The binder covers a face of the target, a bacterial DUF6984 domain-containing protein, where strands and neighboring loops expose aromatic side chains among acidic ones. Every structure and binding outcome here is computed, not measured.

Target sequence: MKNRRPTVQELSLIEFLVANAFVKIKDNWNGKLLVKPMSDGDMGSLCLCTDDRVSEEKRFFGKIASECKFVDKDGVVVIASLIIDTDGNLFELDIWKTNFEKLIEIPLTFEYLT

Starting binder, an 85-residue minibinder: NEAILIALEDRLHQLKRQVERMMKAGEISEEFYDRLDNAEWAIDRLLARVDRVDMETATRRVNLFEEAVNALEAYVDEARRRAAQ

Computed backbone of the complex, before any changes:
């Protein structure tokens, strides 16, 4: 799969998660953000890249920086997690639709997961 | 907990093989196999990361995952029962 710019809905979710992160996310990511869908059965998970000069094989899972939940169009709860790499950069948007079906639509509103 | 996830993964593997046989025999929809496949993908990702997440977050995610797998199994088992009539 090739990197692409995020959709408006994807960006909205990522912005919400960044704003609620308990760790600082490096500035200037929003104009540089590229995404690549993961092979998760279309639940919506994305690889995140803010510097295309760094190879994916040299980036590693660091930690979960933020989590939220939302309800998909079919009423199913979805858990979204923002993950940063070991350098503190945006690494992955993990989306788990809790009945393991395809994600229908990212909504406009989200709930912080506590 | 890692032990809980390993047990859930074993249960999903076993159920997926049973559903695969039924699907190949035309007895059950491919939809059920696909869902089990997605669940295996998700559990593999969680299992690979569970020791690198704080204990509170890990426990919460594992508990939610167990509930989701239990619900999926019940859903699939019901479909299998209907197919066996």
């Amino acid at each position: 799969m090739k990197n692409r710019r995020p959709t408006v809905q994807e960006l909205s979710l990522i912005e919400f998660l960044v704003a609620n992160a308990f760790v600082k996310i490096k500035d200037n990511w929003n104009g540089k953000l590229l995404v690549k869908p993961m092979s998760d059965g279309d639940m919506g998970s994305l690889c995140l890249c803010t510097d295309d000069r760094v190879s994916e094989e040299k980036r590693f899972f660091g930690k979960i920086a933020s989590e939220c939940k939302f309800v998909d169009k079919d009423g199913v709860v979805v858990i979204a997690s923002l993950i940063i790499d070991t350098d503190g950069n945006l690494f992955e948007l993990d989306i788990w639709k809790t009945n393991f079906e395809k994600l229908i639509e990212i909504p406009l509103t989200f709930e912080y997961l506590t | 907990n890692e032990a809980i996830l390993i047990a859930l993964e074993d249960r999903l593997h076993q159920l997926k093989r049973q559903v695969e046989r039924m699907m190949k025999a035309g007895e059950i929809s491919e939809e059920f196999y696909d869902r089990l496949d997605n669940a295996e993908w998700a559990i593999d990702r969680l299992l690979a990361r569970v020791d690198r997440v704080d204990m509170e977050t890990a426990t919460r995610r594992v508990n939610l995952f167990e509930e989701a797998v239990n619900a999926l199994e019940a859903y699939v088992d019901e479909a299998r029962r209907r197919a066996a009539q």

Binder helices 2 and 3 meet at the target's W96 and F100, while binder arginines pair with its E67, E92, D94 and E101. Each variant is built on and compared with the baseline, the best design so far. All mutations are in the binder.

## Variant 1

W41->Y + T57->I changes a helix 2 tryptophan resting on target S39 and D40, and a helix 3 threonine that grazes target E67. This variant is predicted to bind better than the baseline, and both mutations are kept. Y41 retains the old contacts, while I57 reaches target I64. That added hydrophobic contact may explain the gain, though neither mutation is tested alone.

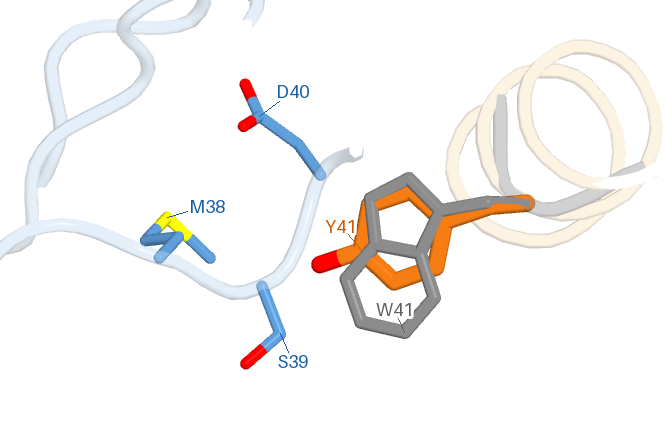
W41->Y beside target M38, S39 and D40, with the old side chain gray, the new one orange and target residues blue. These views use one predicted model apiece and draw its polar contacts as dashes; the text goes by what most predictions agree on, which may be fewer bonds.

## Variant 2

R60->N + V69->P alters helix 3, where R60 forms a salt bridge with target E67 and V69 only brushes target F100. The pair is expected to be very detrimental to binding. Neither new residue holds a contact, and binder A42 and A68 lose contact with target F100 and W96, respectively. A mid-helix proline plausibly distorts the binding surface.

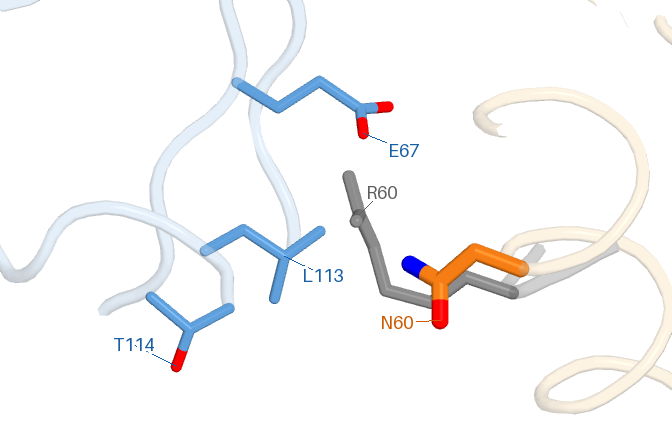
R60->N with target E67, L113 and T114.

## Variant 3

A42->K lengthens a helix 2 residue that lies against target F100. Predicted binding is better than the baseline's, and K42 is carried forward. The lysine forms salt bridges with target D40 and D94, hydrogen-bonds to S45 and the I95 backbone, and packs against M43, W96 and F100. It seems to suit this site because its hydrocarbon stem covers nonpolar surface while its charged tip reaches the acids.

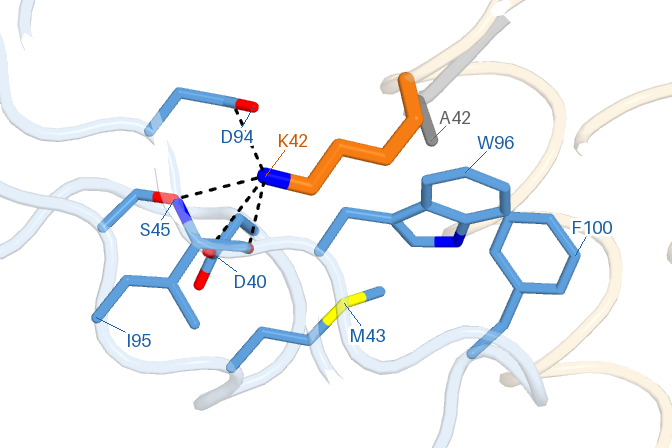
A42->K among target D40, M43, S45, D94, I95, W96 and F100.

## Variant 4

R35->Y + F65->T replaces a helix 2 arginine, which pairs with target E101 and touches N99 and F100, and a helix 3 phenylalanine lying on target W96 and F100. The predicted effect is strongly unfavorable. Neither replacement keeps a steady contact, and the binder shifts on the target. Small, polar threonine may leave the aromatics poorly covered, but the tyrosine could also contribute.

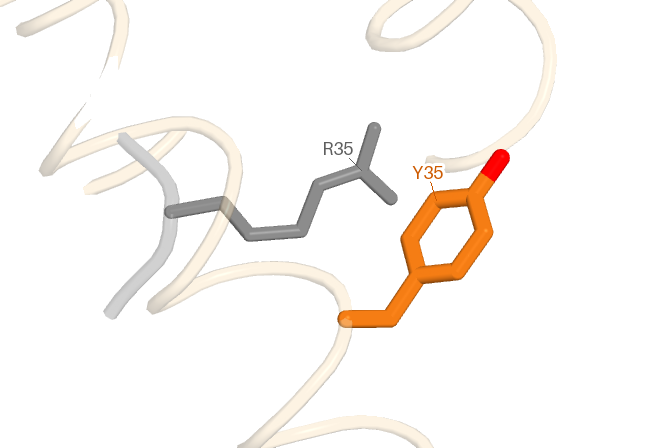
R35->Y with the old binder laid onto the new pose, where no target residue is near enough to draw.

## Variant 5

N38->R + F65->L changes the same phenylalanine and a helix 2 asparagine that touches target M43 and hydrogen-bonds to the F100 backbone. Computed binding is essentially unaltered, so the baseline stands. R38 adds target G41 and E101 as partners, but binder K42 loses its bridge to target D40, perhaps offsetting them. L65 still touches both aromatics, suggesting that a ring is not required.

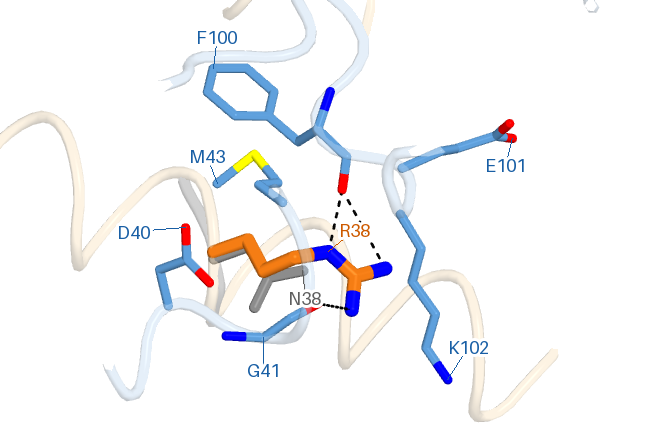
N38->R near target D40, G41, M43, F100, E101 and K102.

## Variant 6

I57->L + L64->Q affects helix 3, where I57 now touches target F22 and I64, and L64 touches target I79 and W96. This variant is predicted to bind about as well as the baseline. L57 keeps target I64 and Q64 keeps W96, so the lost F22 and I79 contacts appear dispensable.

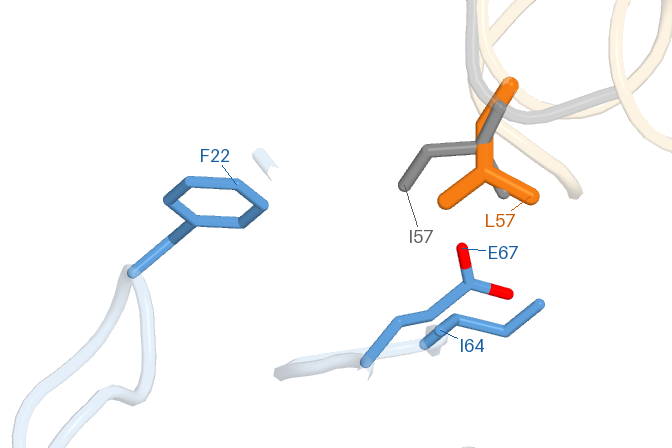
I57->L near target F22, I64 and E67.

## Variant 7

A39->E + F65->M changes two residues that touch target F100, one on each helix, with F65 also on W96. Together they are predicted to be highly detrimental. E39 still touches F100, but M65 keeps only W96, and binder L72 loses F100. A larger, charged residue may fit poorly against that ring, although methionine's share is unknown.

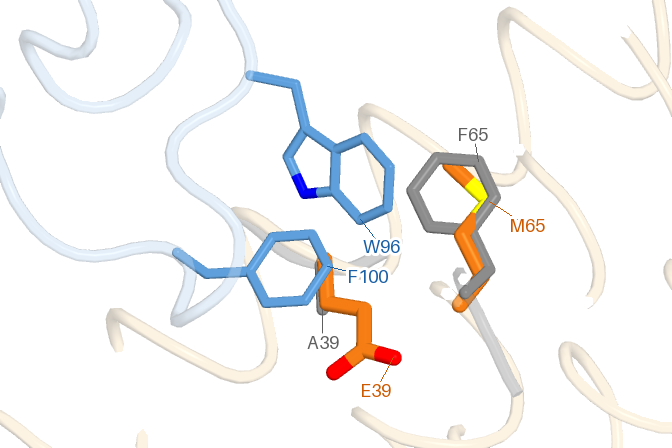
F65->M and A39->E beside target W96 and F100.

## Variant 8

F65->Y adds a hydroxyl to the ring touching target W96 and F100. Predicted binding is on par with the baseline. Y65 keeps only W96, so losing this position's F100 contact seems insufficient to explain variant 7.

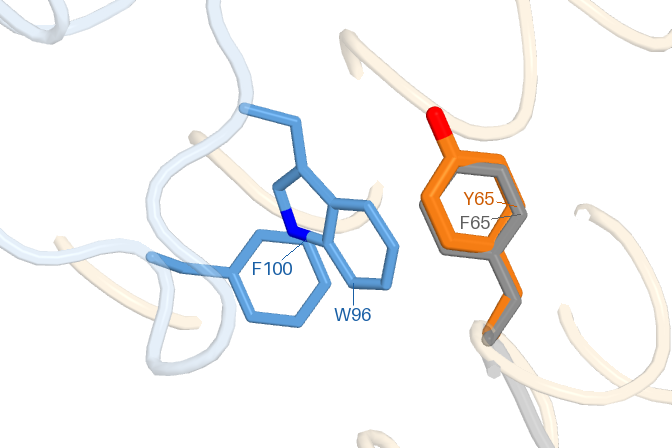
F65->Y beside target W96 and F100.

## Variant 9

R52->Y + R60->N replaces a helix 2 arginine lying on target F61 and the arginine that pairs with target E67 and now hydrogen-bonds to the T114 backbone. The computed verdict is neutral. Y52 still rests on F61, while N60 has no steady partner. Position 52 appears to supply packing surface, which either side chain can offer.

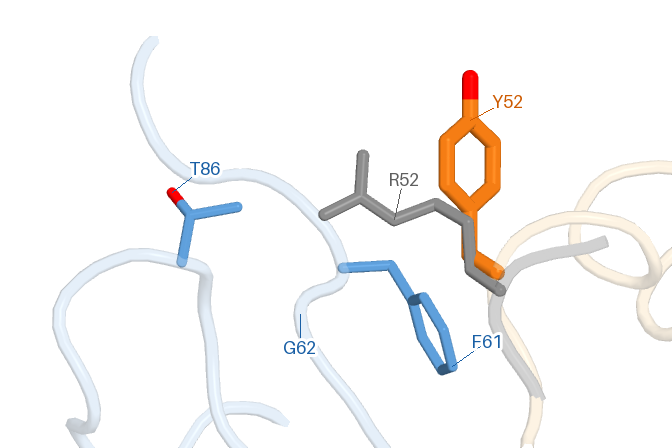
R52->Y near target F61, G62 and T86.

## Variant 10

R45->E + F65->Y reverses a helix 2 charge paired with target E92 and again changes the ring on target W96 and F100. Computed binding is about unchanged. Y65 keeps W96, and E45 sits near the like charges of target E92 and D94. The contacts do not explain why this is tolerated.

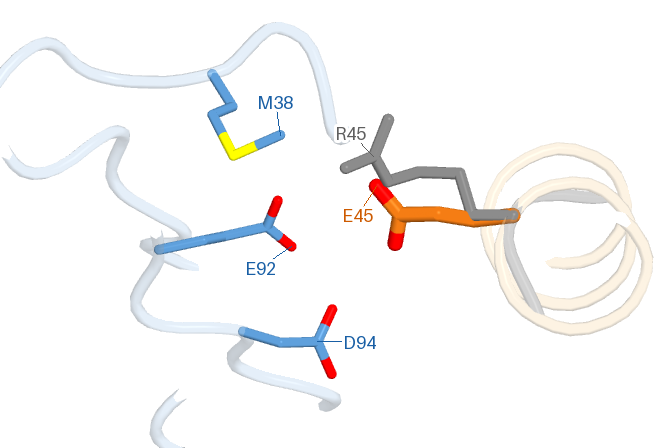
R45->E near target M38, E92 and D94.

## Variant 11

R35->L removes a salt bridge to target E101 and a hydrogen bond to the N99 backbone, from a residue that also lies against F100 and E101. The variant is expected to bind much like the baseline. Leucine preserves the packing, so the polar bonds seem optional.

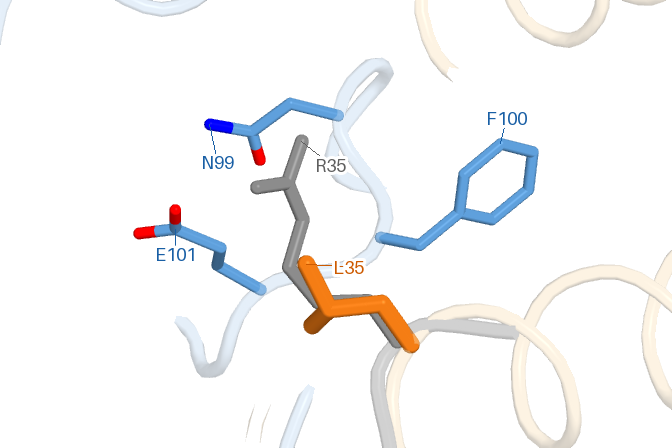
R35->L with target N99, F100 and E101.

## Variant 12

I57->P + L64->M revisits the residues touching target F22 and I64, and target I79 and W96, respectively. The pair is modelled as neutral for binding. M64 keeps both partners, while P57 merely skims target E67. Proline may be tolerated because it sits near the start of helix 3. Losing the I57 contacts so cheaply also weakens the explanation offered for variant 1.

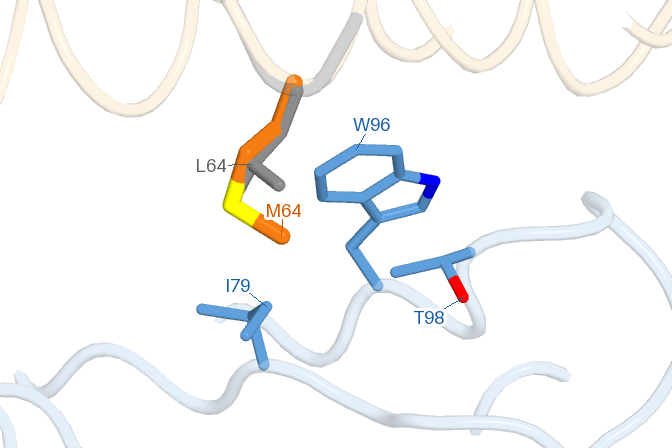
L64->M near target I79, W96 and T98.

## Variant 13

L72->D puts an acid in place of a helix 3 leucine resting on target F100. Predicted binding is far worse than the baseline's. D72 makes no steady contact, probably because a short, charged side chain cannot provide the nonpolar cover this ring favors.

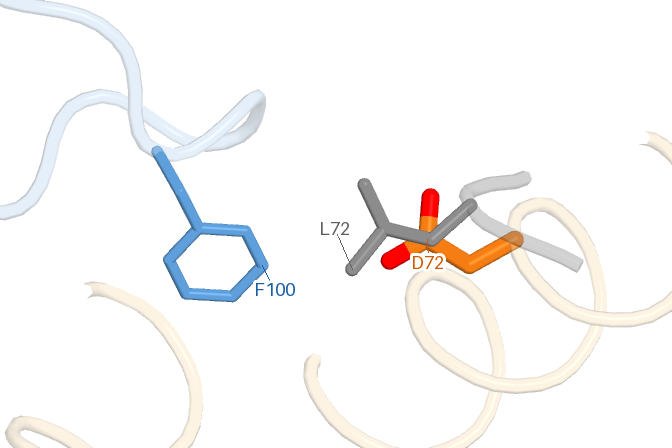
L72->D beside target F100.

## Variant 14

K42->E + R49->E reverses two helix 2 charges: K42 pairs with target D40 and D94, while R49 pairs with target E92 and lies on F61. The predicted verdict is sharply unfavorable. Both glutamates keep their packing but lose the salt bridges, and E42 also loses the hydrogen bonds and faces like charges. Repulsion is a likely cause, though the two effects cannot be separated.

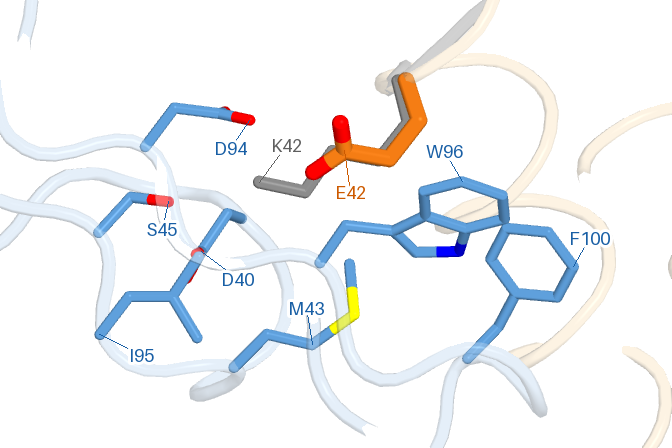
K42->E among target D40, M43, S45, D94, I95, W96 and F100.

## Variant 15

N38->Q + F65->W enlarges the residue touching target M43 and the F100 backbone, and the ring on target W96 and F100. Computed binding stays about level. Q38 hydrogen-bonds to the target's G41 backbone instead. W65 touches both aromatics, but binder K42 no longer does, so the extra bulk may simply redistribute contacts.

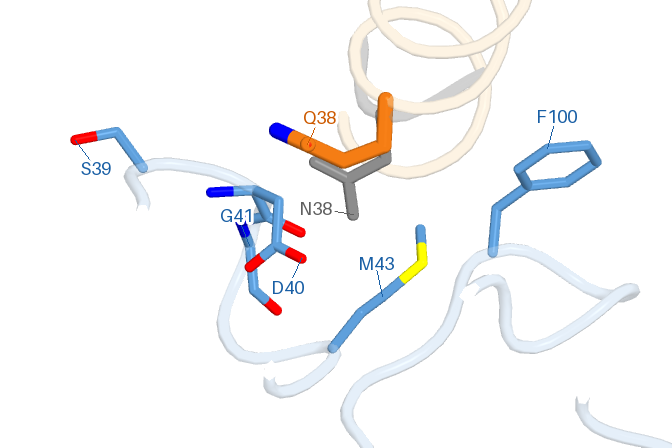
N38->Q near target S39, D40, G41, M43 and F100.

## Variant 16

A39->L + R49->M replaces the alanine against target F100 and the arginine on target F61 and E92. This variant is predicted to bind far worse than the baseline. L39 still touches F100 and M49 still touches F61, but the bridge to E92 is gone, and binder R61 loses contact with target W96. Crowding at position 39 would fit variant 7, and lost charge at 49 would fit variant 14; either or both may be responsible.

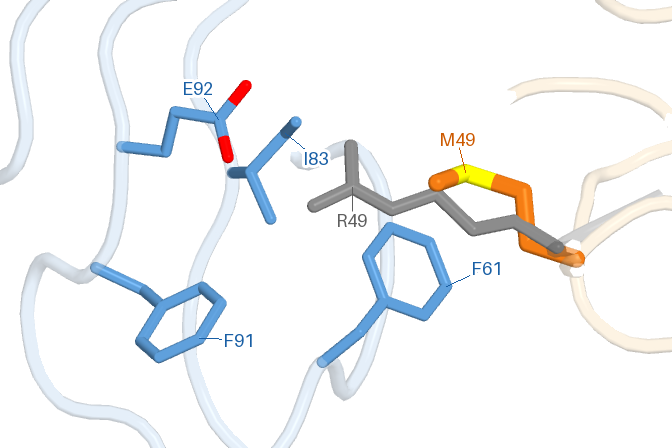
R49->M near target F61, I83, F91 and E92.

## Variant 17

R60->N alone removes the arginine bonded to target E67 and the T114 backbone. It is expected to be neutral for binding. N60 has no steady contact, so those bonds appear expendable, which points to the proline as the probable problem in variant 2.

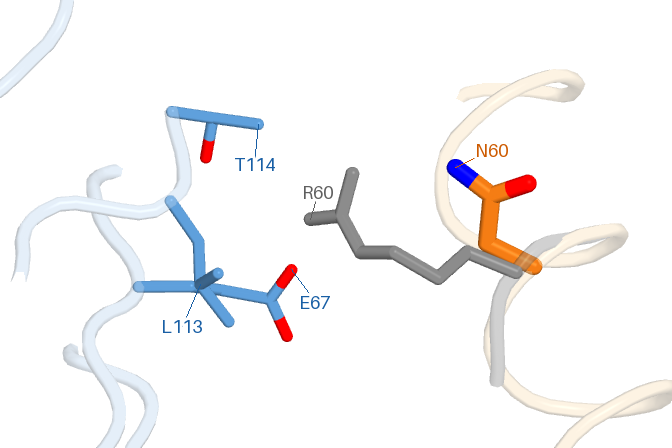
R60->N with target E67, L113 and T114.

## What this target favors

The best design is variant 3, carrying W41->Y + A42->K + T57->I. It is predicted to bind far better than the start, with a confidently modelled interface.

Final binder: NEAILIALEDRLHQLKRQVERMMKAGEISEEFYDRLDNAEYKIDRLLARVDRVDMEIATRRVNLFEEAVNALEAYVDEARRRAAQ

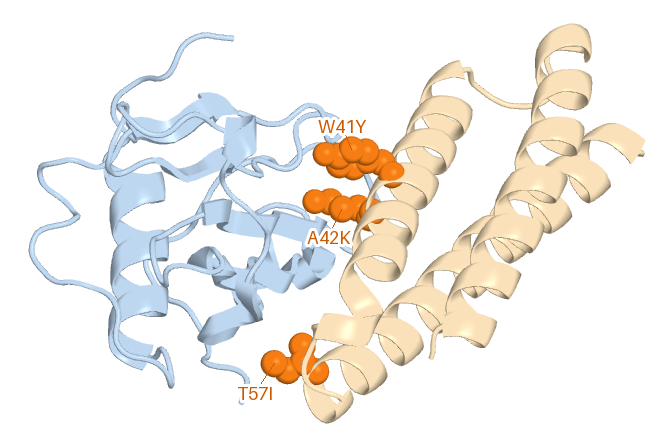
The final complex, with the target pale blue, the binder pale orange and side chains that differ from the start as orange spheres.

The predictions favor nonpolar cover over target W96 and F100, together with a positive charge reaching target D40 and D94. Lysine at binder position 42 supplies both and is the only individually isolated improvement. Leucine suits position 72, while 65 accepts phenylalanine, tyrosine, tryptophan or leucine. Binder A39 and R49 are worth retaining, although the evidence comes only from paired mutations. R61, which links target E67, S81, D94 and W96, is untested.

Binder positions 35, 38, 45, 52, 57, 60 and 64 tolerate some substitutions, and several salt bridges can go without a predicted cost. The models argue against an acid at 72 and, less directly, against proline in the middle of helix 3, acids at 42 and 49, larger residues at 39, and threonine at 65.